A nanobody against riboflavin kinase, replacement by replacement

The starting design was a nanobody (VHH) of 122 residues, directed at riboflavin kinase from Candidatus Magasanikbacteria. All structures and binding effects described here were computed, and none was tested by experiment.

Target sequence: MLGGKIIRGDGIGRTLGFPTANIDISPDKVHFDAGVYAARATLFGNVYKAALVIMKQPLKVEAHLLDYSGDDIYGQEIHFEPVQRVSTLERYDTMEELKRKIEKDILLVRVVFKDHIENADRDDHPM

Starting nanobody: QVQLQESGGGLVQAGGSLRLSCAAAGRLDDIDAIGWFRQAPGKEREFVGTMSLKGGSTYYADSVKGRFIISRDNAKNTVYLQMNSLKPEDTAVYYCAALRLRGWSPGAFQYWGQGTQVTVSS

The two are predicted to dock like this:
């Protein structure tokens, strides 16, 4: 589990259609490899599905909350439980390539949550 | 390292045009794109558009698409932002930035200019 205060980022994600929360967190509290993760986010006592992005050197942690439509959340504490790493971080020649990668990553995250919900329901309700 | 210098800002009436310049110097071999950003007083910095250094492809935010055009000098050391059909809501400090298009957030690795003010009067 990792988390911290939500801080402002560069706004590129919002312009591409994928707003992100940038997380103020110390490197010694990040025990996950770089990558894109399906994660559960806890914010205001509610749980959201999230795409959690961990980049190293320099450290950057940001997340896109799936299906979140609430107000500004700057300064709020948010915590994540990573479920599964779904992809790697890559370098792109164009913004269009970057946008397509983000779209793909979000779809992979949605698949993980569909599979984990269905598997957990089967495991919790054996026939 | 990379140094960026914006120029060409000023006061213009609504419906008018301005052309901003971004002169880039230094080592650009780690840089994938030159981008334009803007920040109005009391607002978050907003992405405007980019031009890829390989191939010159462009990408624009929806709010400026069709009105703003990014181009590059033949010498490839200067990137321009042609702003047409300007509106009062385009009033902002405009920044150019050298971007590495890596991960989800290219801004974390970029170099920024000092900014140039654009004011659009109604």
């Amino acid at each position: 589990m990792l988390g911290g205060k939500i801080i402002r980022g560069d706004g590129i994600g919002r312009t591409l259609g994928f707003p992100t929360a940038n997380i103020d967190i110390s490197p010694d509290k990040v025990h996950f490899d770089a990558g894109v993760y399906a994660a559960r986010a806890t914010l205001f006592g509610n749980v959201y599905k999230a795409a959690l992005v961990i980049m190293k050197q320099p450290l950057k942690v940001e997340a896109h909350l799936l299906d979140y439509s609430g107000d500004d959340i700057y300064g709020q504490e948010i915590h994540f439980e990573p479920v599964q790493r779904v992809s790697t971080l890559e370098r792109y020649d164009t913004m269009e390539e970057l946008k397509r990668k983000i779209e793909k990553d979000i779809l992979l995250v949605r698949v993980v949550f569909k599979d984990h919900i269905e598997n957990a329901d089967r495991d919790d309700h054996p026939m | 390292q990379v140094q960026l210098q914006e120029s060409g800002g000023g006061l213009v009436q609504a419906g008018g045009s301005l052309r901003l310049s971004c002169a880039a110097a230094g080592r650009l071999d780690d840089i994938d794109a030159i981008g334009w950003f803007r920040q109005a007083p009391g607002k978050e910095r907003e992405f405007v558009g980019t031009m890829s250094l390989k191939g010159g492809s462009t990408y624009y935010a929806d709010s400026v698409k069709g009105r703003f055009i990014i181009s590059r000098d033949n010498a490839k050391n200067t990137v321009y932002l042609q702003m047409n059909s300007l509106k009062p809501e385009d009033t902002a400090v405009y920044y150019c930035a050298a971007l590495r298009l890596r991960g989800w957030s290219p801004g974390a690795f970029q170099y920024w200019g000092q900014g140039t003010q654009v004011t659009v009067s109604s």

Residues are numbered sequentially along each chain, without an antibody numbering scheme. The nanobody's CDR3 reached into a pocket, where its Trp104 lay between the target's strand residues Ala51, Val53 and His64 and helix residues Ile102, Asp105 and Ile106. CDR1 and CDR2 met a target loop carrying Arg91 and Asp93, while framework residues Phe37 and Phe47 covered the target's Ile12, Thr15 and Met95.

Each mutant was made from the best design so far, called the reference, and compared with it. Throughout, replaced residues belong to the nanobody and their contact partners to the target.

1. The first mutant combined Leu99 to Lys and Ser105 to Gly in CDR3. Leu99 had grazed Met95, and Ser105 had hydrogen-bonded to Asp10 and Lys60. Our model suggested that the pair greatly hindered recognition of the target, and it was discarded. No reliable complex emerged, so lost hydrogen bonds and a looser loop were only possible explanations.

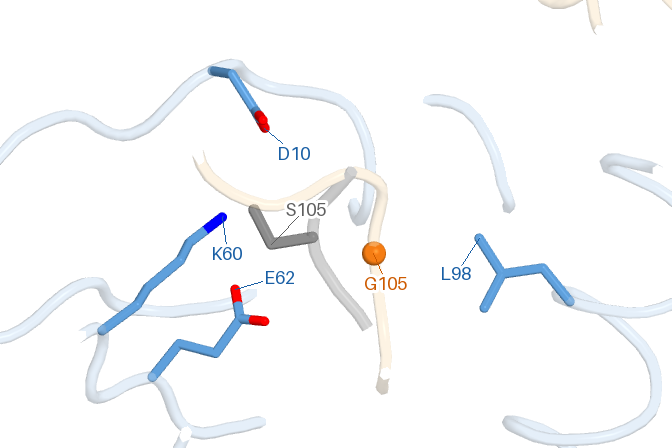
Ser105 to Gly beside the target's Asp10, Lys60, Glu62 and Leu98, with the old side chain in gray, the new in orange and target residues in blue. The close-ups each come from a single predicted structure, whose polar contacts are dashed; the text follows the consensus of the predictions, so the two can differ.

2. Next came Tyr59 to Phe in CDR2 and Trp104 to Tyr. Tyr59 had rested on Leu16, Met95 and Glu96 and hydrogen-bonded to Lys99; Trp104 had filled the pocket and hydrogen-bonded to Asp105. Upon these replacements, the complex was predicted to form more readily, and this mutant became the reference. Phe59 packed against Lys99 instead of bonding to it. Tyr104 kept the bond to Asp105 and added one from its backbone to Glu62. The smaller ring may have seated the loop better, but neither replacement was tested alone.

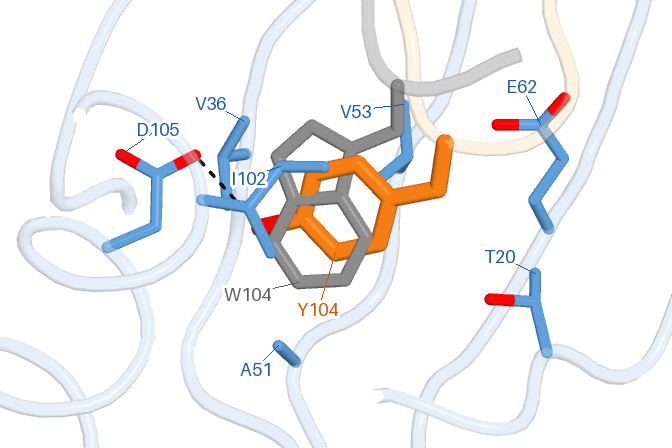
Trp104 to Tyr among the target's Thr20, Val53, Glu62, Ile102 and Asp105.

3. Tyr104 to Phe removed the hydroxyl from a residue that touched Thr20, Val53, His64 and Ile102 and hydrogen-bonded to Asp105. When it was introduced into the reference, predicted binding declined, so Tyr stayed. Phe104 touched more of the pocket, including Ala51 and Ile106, but could not bond to Asp105. In this setting, the extra packing apparently did not repay the lost bond.

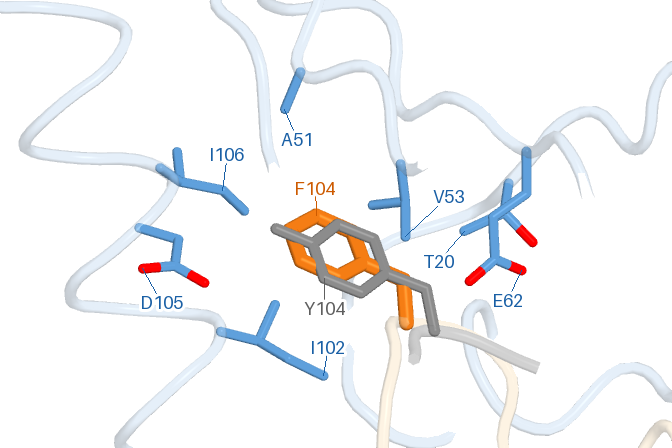
Tyr104 to Phe with the target's Ala51, Val53, Ile102, Asp105 and Ile106.

4. This mutant carried Ile31 to Met, Ser57 to Arg, Leu101 to Glu and Tyr104 to Asn. Ile31 and Ser57 had only brushed Arg91 and Thr94. Leu101 had lain against Tyr92, Thr94 and Met95, and Tyr104 in the pocket. Introducing the set sharply lowered the predicted affinity, and it was dropped. The model could not place the nanobody with confidence. Making two hydrophobic anchors polar was a plausible cause.

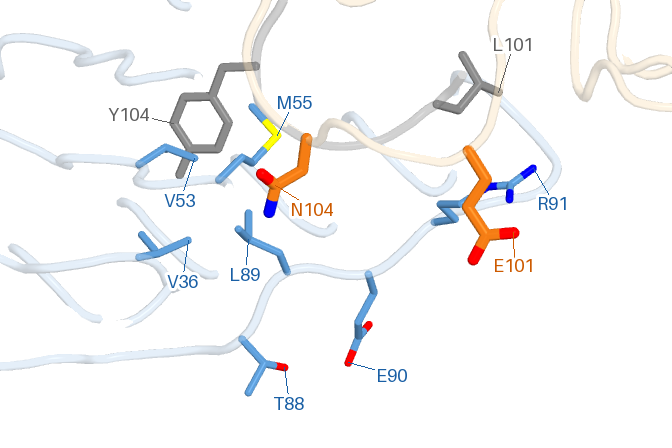
Tyr104 to Asn and Leu101 to Glu, overlaid on the reference pose near the target's Val53, Met55, Leu89 and Arg91.

5. Lys54 to Tyr in CDR2 was paired with Tyr104 to Leu. Lys54 had been in marginal contact with Asp93, while Tyr104 held its bond to Asp105. Our model suggested that these replacements strongly impaired recognition, leaving the reference in place. Tyr54 hydrogen-bonded to Arg91, but the nanobody's Asp30 lost its bonds to that arginine. Leu104 occupied the pocket without reaching Asp105. Either change could have been responsible.

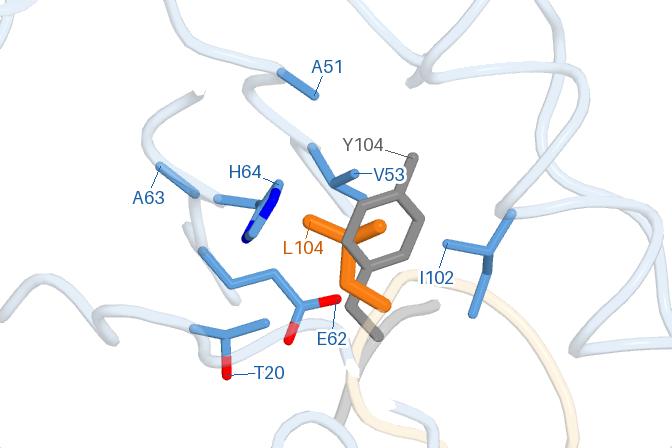
Tyr104 to Leu among the target's Thr20, Val53, Glu62, His64 and Ile102.

6. Tyr104 to Ile, on its own, exchanged the ring between Val53 and Ile102 for a branched aliphatic group. Upon this replacement, the modeled complex formed far less readily, and Tyr was again retained. Ile104 touched Thr20, Ala51, Val53 and His64 but lost Ile102 and Asp105 on the helix. Hydrophobicity alone seemed insufficient; spanning the pocket probably required an aromatic ring.

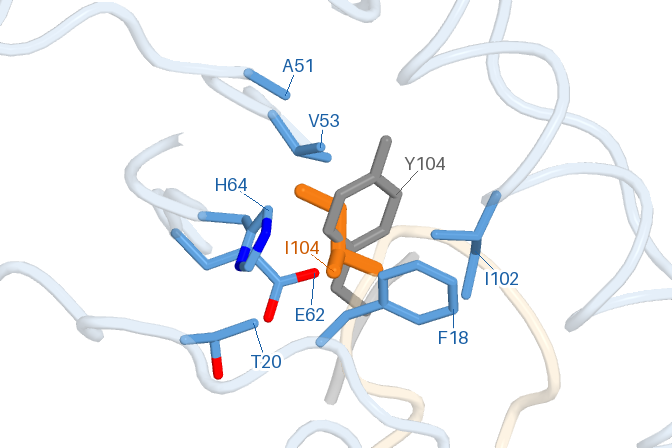
Tyr104 to Ile with the target's Thr20, Ala51, Val53, His64 and Ile102.

7. Ser105 to Asp and Pro106 to Ala altered the next two CDR3 positions. Ser105 had hydrogen-bonded to Asn22 and, through its backbone, to Lys60 and Glu62; Pro106 had sat against Ile12 and Leu98. When both entered the reference, computed binding declined, and neither was kept. The new Asp bonded to the backbone of Asp10 and Ile12 but lay near Asp10's negative charge, and Ala106 lost Leu98. Repulsion and poorer packing may both have contributed.

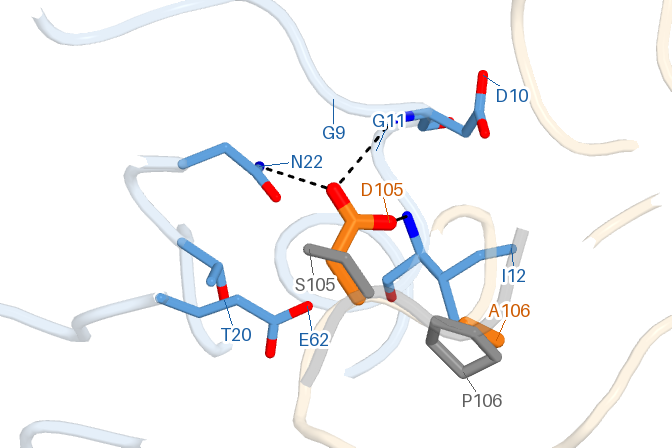
Ser105 to Asp and Pro106 to Ala beside the target's Asp10, Ile12, Thr20, Asn22 and Glu62.

8. Tyr104 to Phe returned with Pro106 to Thr, changing the residues that had bonded to Asp105 and bridged Ile12 and Leu98, respectively. Introducing the pair greatly lowered the expected affinity, and the reference stood. Phe104 lacked the bonds to both Asp105 and Glu62, and Thr106 packed only against Ile12. The drop exceeded that for Phe104 alone, suggesting an added cost for losing the proline.

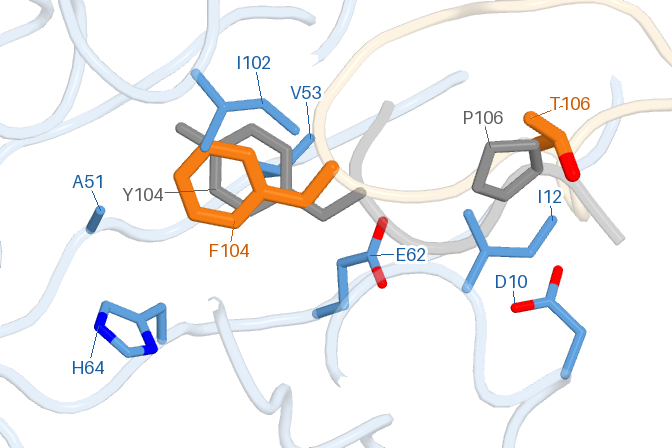
Tyr104 to Phe and Pro106 to Thr with the target's Ile12, Val53, Glu62, His64 and Ile102.

9. Arg100 to Gln changed a CDR3 residue whose positive charge had lain close to Arg91. Our model suggested that this replacement enhanced recognition, and the mutant became the reference. Gln100 packed against Arg91, and other contacts were unchanged. The likely reason was relief of repulsion by a side chain that was still polar but neutral.

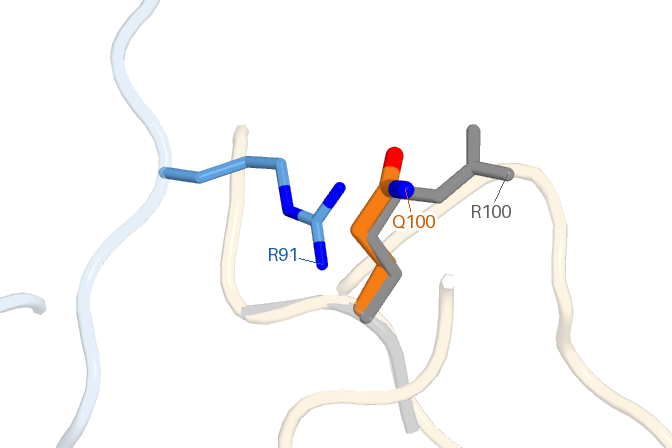
Arg100 to Gln beside the target's Arg91.

10. Asp29 to Trp in CDR1 accompanied Ser52 to Tyr in CDR2. Asp29 had scarcely met Arg91, whereas Ser52 had hydrogen-bonded to the backbone of Asp93. Upon these replacements, the complex was predicted to form much less readily, and both were abandoned. No dependable pose was found. A bulky ring may not have fitted where serine approached the target's backbone, though Trp29 could also have interfered.

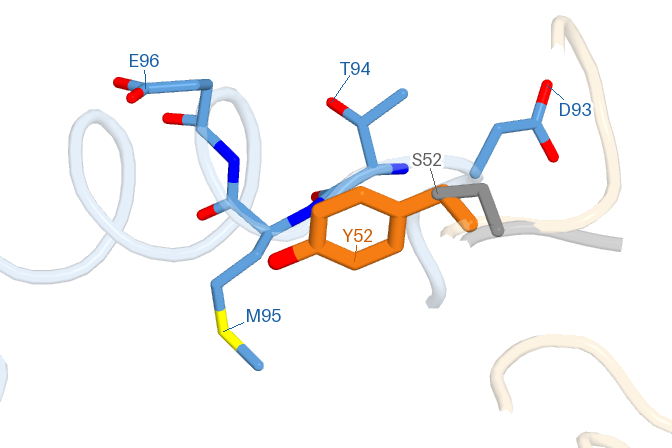
Ser52 to Tyr, overlaid on the reference pose near the target's Asp93, Thr94, Met95 and Glu96.

11. Asp32 to Lys reversed the charge of a CDR1 residue that had formed a salt bridge with Arg91. When it was introduced into the reference, predicted binding fell steeply, so Asp stayed. Lys32 packed against Tyr92 and paired with Asp93 instead, while the nanobody's Gln100 lost Arg91. The new salt bridge apparently could not compensate for leaving Arg91 in more positive surroundings.

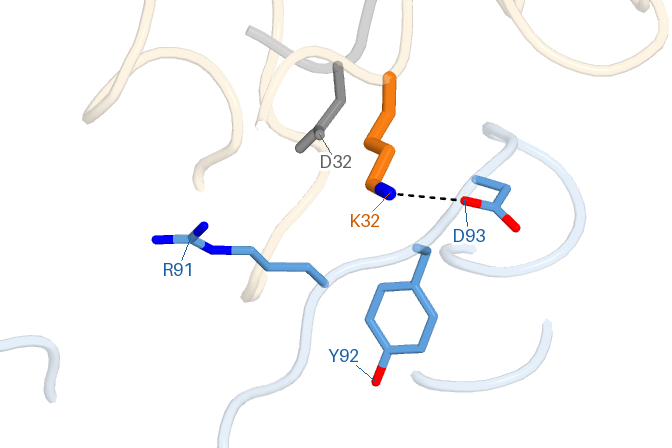
Asp32 to Lys with the target's Arg91, Tyr92 and Asp93.

12. This mutant joined Gly55 to Arg in CDR2 with Tyr104 to Phe, Ala108 to Gly and Gln110 to Ala in CDR3. Gly55 had lacked a stable partner, Tyr104 had bonded to Asp105, Ala108 had skimmed Pro58 and Lys60, and Gln110 had bonded to Asp10. Introducing all four raised the predicted affinity, giving a new reference. Arg55 formed salt bridges with Asp93 and Glu97, and the nanobody's Lys54 also paired with Asp93. Phe104 gave up Asp105 but touched Ile106, while Gly108 and Ala110 made little or no contact. Since Phe104 alone had been unfavorable, the new charge pairs were a plausible, though unisolated, source of the gain.

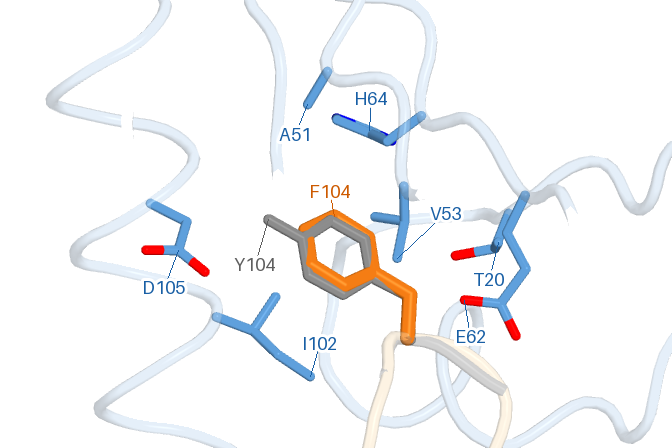
Tyr104 to Phe among the target's Ala51, Val53, His64, Ile102 and Asp105.

13. Asp32 to Glu came with Gly103 to Pro, Pro106 to Lys and Gly108 to Val. Asp32 had paired with Arg91 and Pro106 had packed on Ile12 and Leu98. Gly103 had lightly touched residues including Met55 and Leu89, and Gly108 had brushed Asp10 and Lys60. Our model suggested that the combination severely hindered recognition, and it was set aside. No convincing pose remained. Moving a proline and removing two glycines may have distorted CDR3.

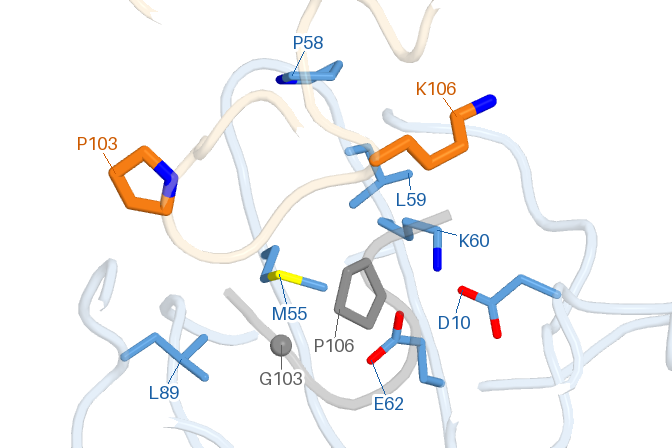
Gly103 to Pro and Pro106 to Lys, overlaid on the reference pose near the target's Asp10, Met55, Lys60, Glu62 and Leu89.

14. Gly103 to Arg and Phe104 to Arg placed two charges at the pocket. Gly103 had made only glancing contacts, while Phe104 had packed against Ala51, Val53, His64, Ile102 and Ile106. Upon these replacements, the computed complex formed far less readily, and the reference was kept. Arg103 reached Asp105 for a salt bridge but approached Lys101, and Arg104 packed only against Met55. Losing the aromatic anchor probably contributed.

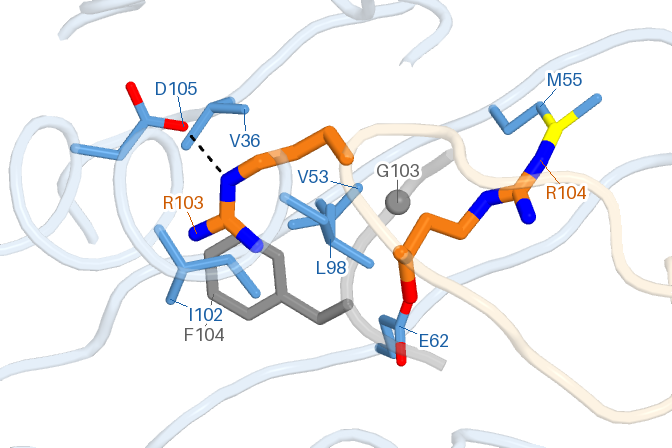
Gly103 to Arg and Phe104 to Arg with the target's Val36, Val53, Met55, Ile102 and Asp105.

15. Pro106 to Glu, alone, replaced the ring lying between Ile12 and Leu98. When it entered the reference, expected binding declined markedly, so Pro remained. Glu106 kept Ile12 but lost Leu98 and brought its charge near Asp10. Repulsion likely compounded the loss of proline's packing and rigidity.

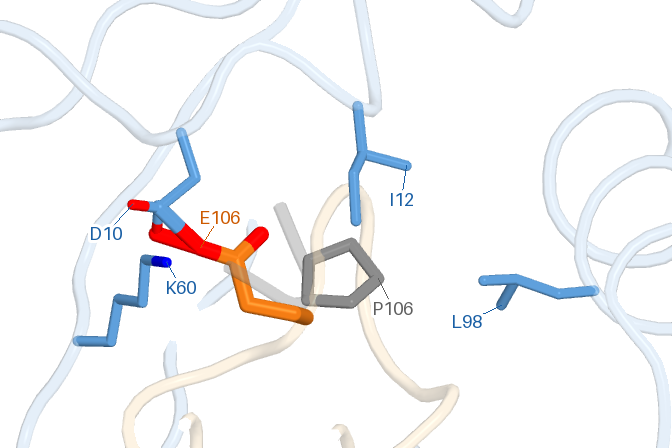
Pro106 to Glu beside the target's Asp10, Ile12, Lys60 and Leu98.

16. Ile31 to Val was combined with Gly103 to Arg. Ile31 had grazed Arg91, and Gly103 had lain loosely among Met55, Glu62, Leu89, Leu98 and Ile102. Introducing the pair greatly lowered the modeled affinity, and it was not adopted. Val31 still only grazed Arg91, making Arg103 the likelier cause. It formed salt bridges with Glu62 and Asp105, but burying a large charged group among hydrophobic residues, near Lys101, may have cost more than they returned.

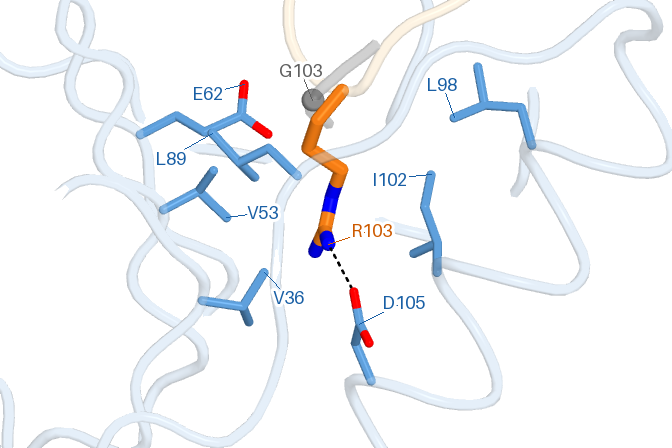
Gly103 to Arg among the target's Val53, Glu62, Leu89, Ile102 and Asp105.

17. Arg55 to Gly and Pro106 to Gly removed the side chains that had paired with Asp93 and Glu97 and packed on Ile12 and Leu98, respectively. Our model suggested that this strongly weakened recognition, and the reference was retained. Gly55 had no lasting contact, Gly106 hardly reached its neighbors, and the nanobody's Gly107 lost its backbone bond to Asp10. Both losses probably mattered, though their shares were unresolved.

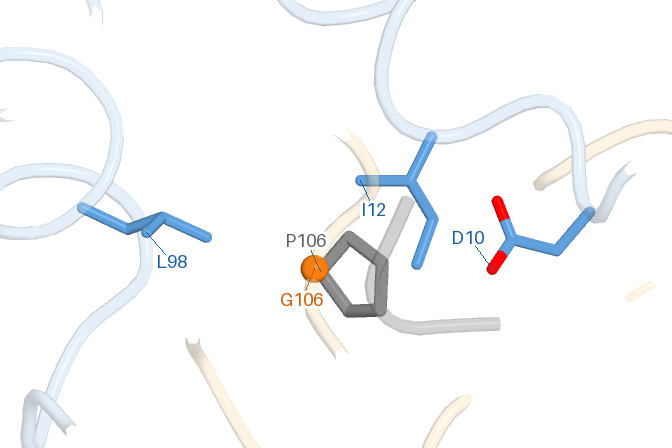
Pro106 to Gly with the target's Asp10, Ile12 and Leu98.

The best design overall was mutant 12, which had a confidently modeled interface and was predicted to bind far better than the start. It carried Gly55 to Arg, Tyr59 to Phe, Arg100 to Gln, Trp104 to Phe, Ala108 to Gly and Gln110 to Ala.

Final nanobody: QVQLQESGGGLVQAGGSLRLSCAAAGRLDDIDAIGWFRQAPGKEREFVGTMSLKRGSTFYADSVKGRFIISRDNAKNTVYLQMNSLKPEDTAVYYCAALQLRGFSPGGFAYWGQGTQVTVSS

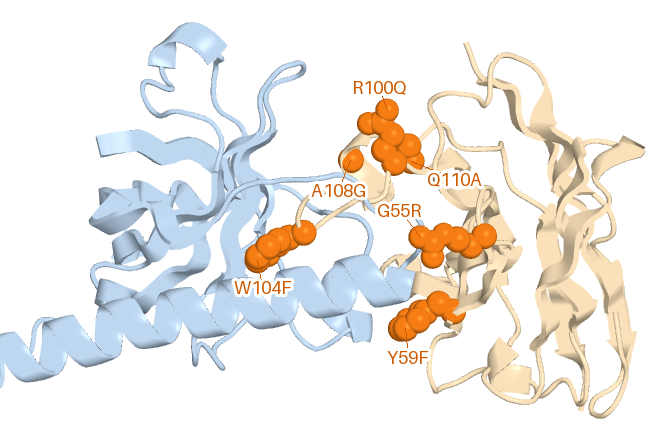
The final complex, with the target in pale blue, the nanobody in pale orange and side chains that differ from the start as orange spheres.

For this target, the predictions favored an aromatic ring at nanobody position 104, in the pocket lined by the target's Val53, His64 and Ile102. Tyr, which bonded to the target's Asp105, beat Phe in direct comparison, although the best design carried Phe. Around that anchor they favored Gly103, Ser105 and Pro106, the last packing against the target's Ile12 and Leu98. The nanobody's Phe47, Phe59 and Leu101 supplied hydrophobic cover for the target's Met95.

They also favored matching charge locally: acidic Asp32 and neutral Gln100 beside the target's Arg91 and, less certainly, basic Lys54 and Arg55 at the target's acidic patch of Asp93 and Glu97. They argued for avoiding aliphatic or polar substitutes for the ring at nanobody position 104, positive charge at 32 or 100, acids at 105 or 106 near the target's Asp10, and probably bulk at 52 or 103, even where a new salt bridge was on offer.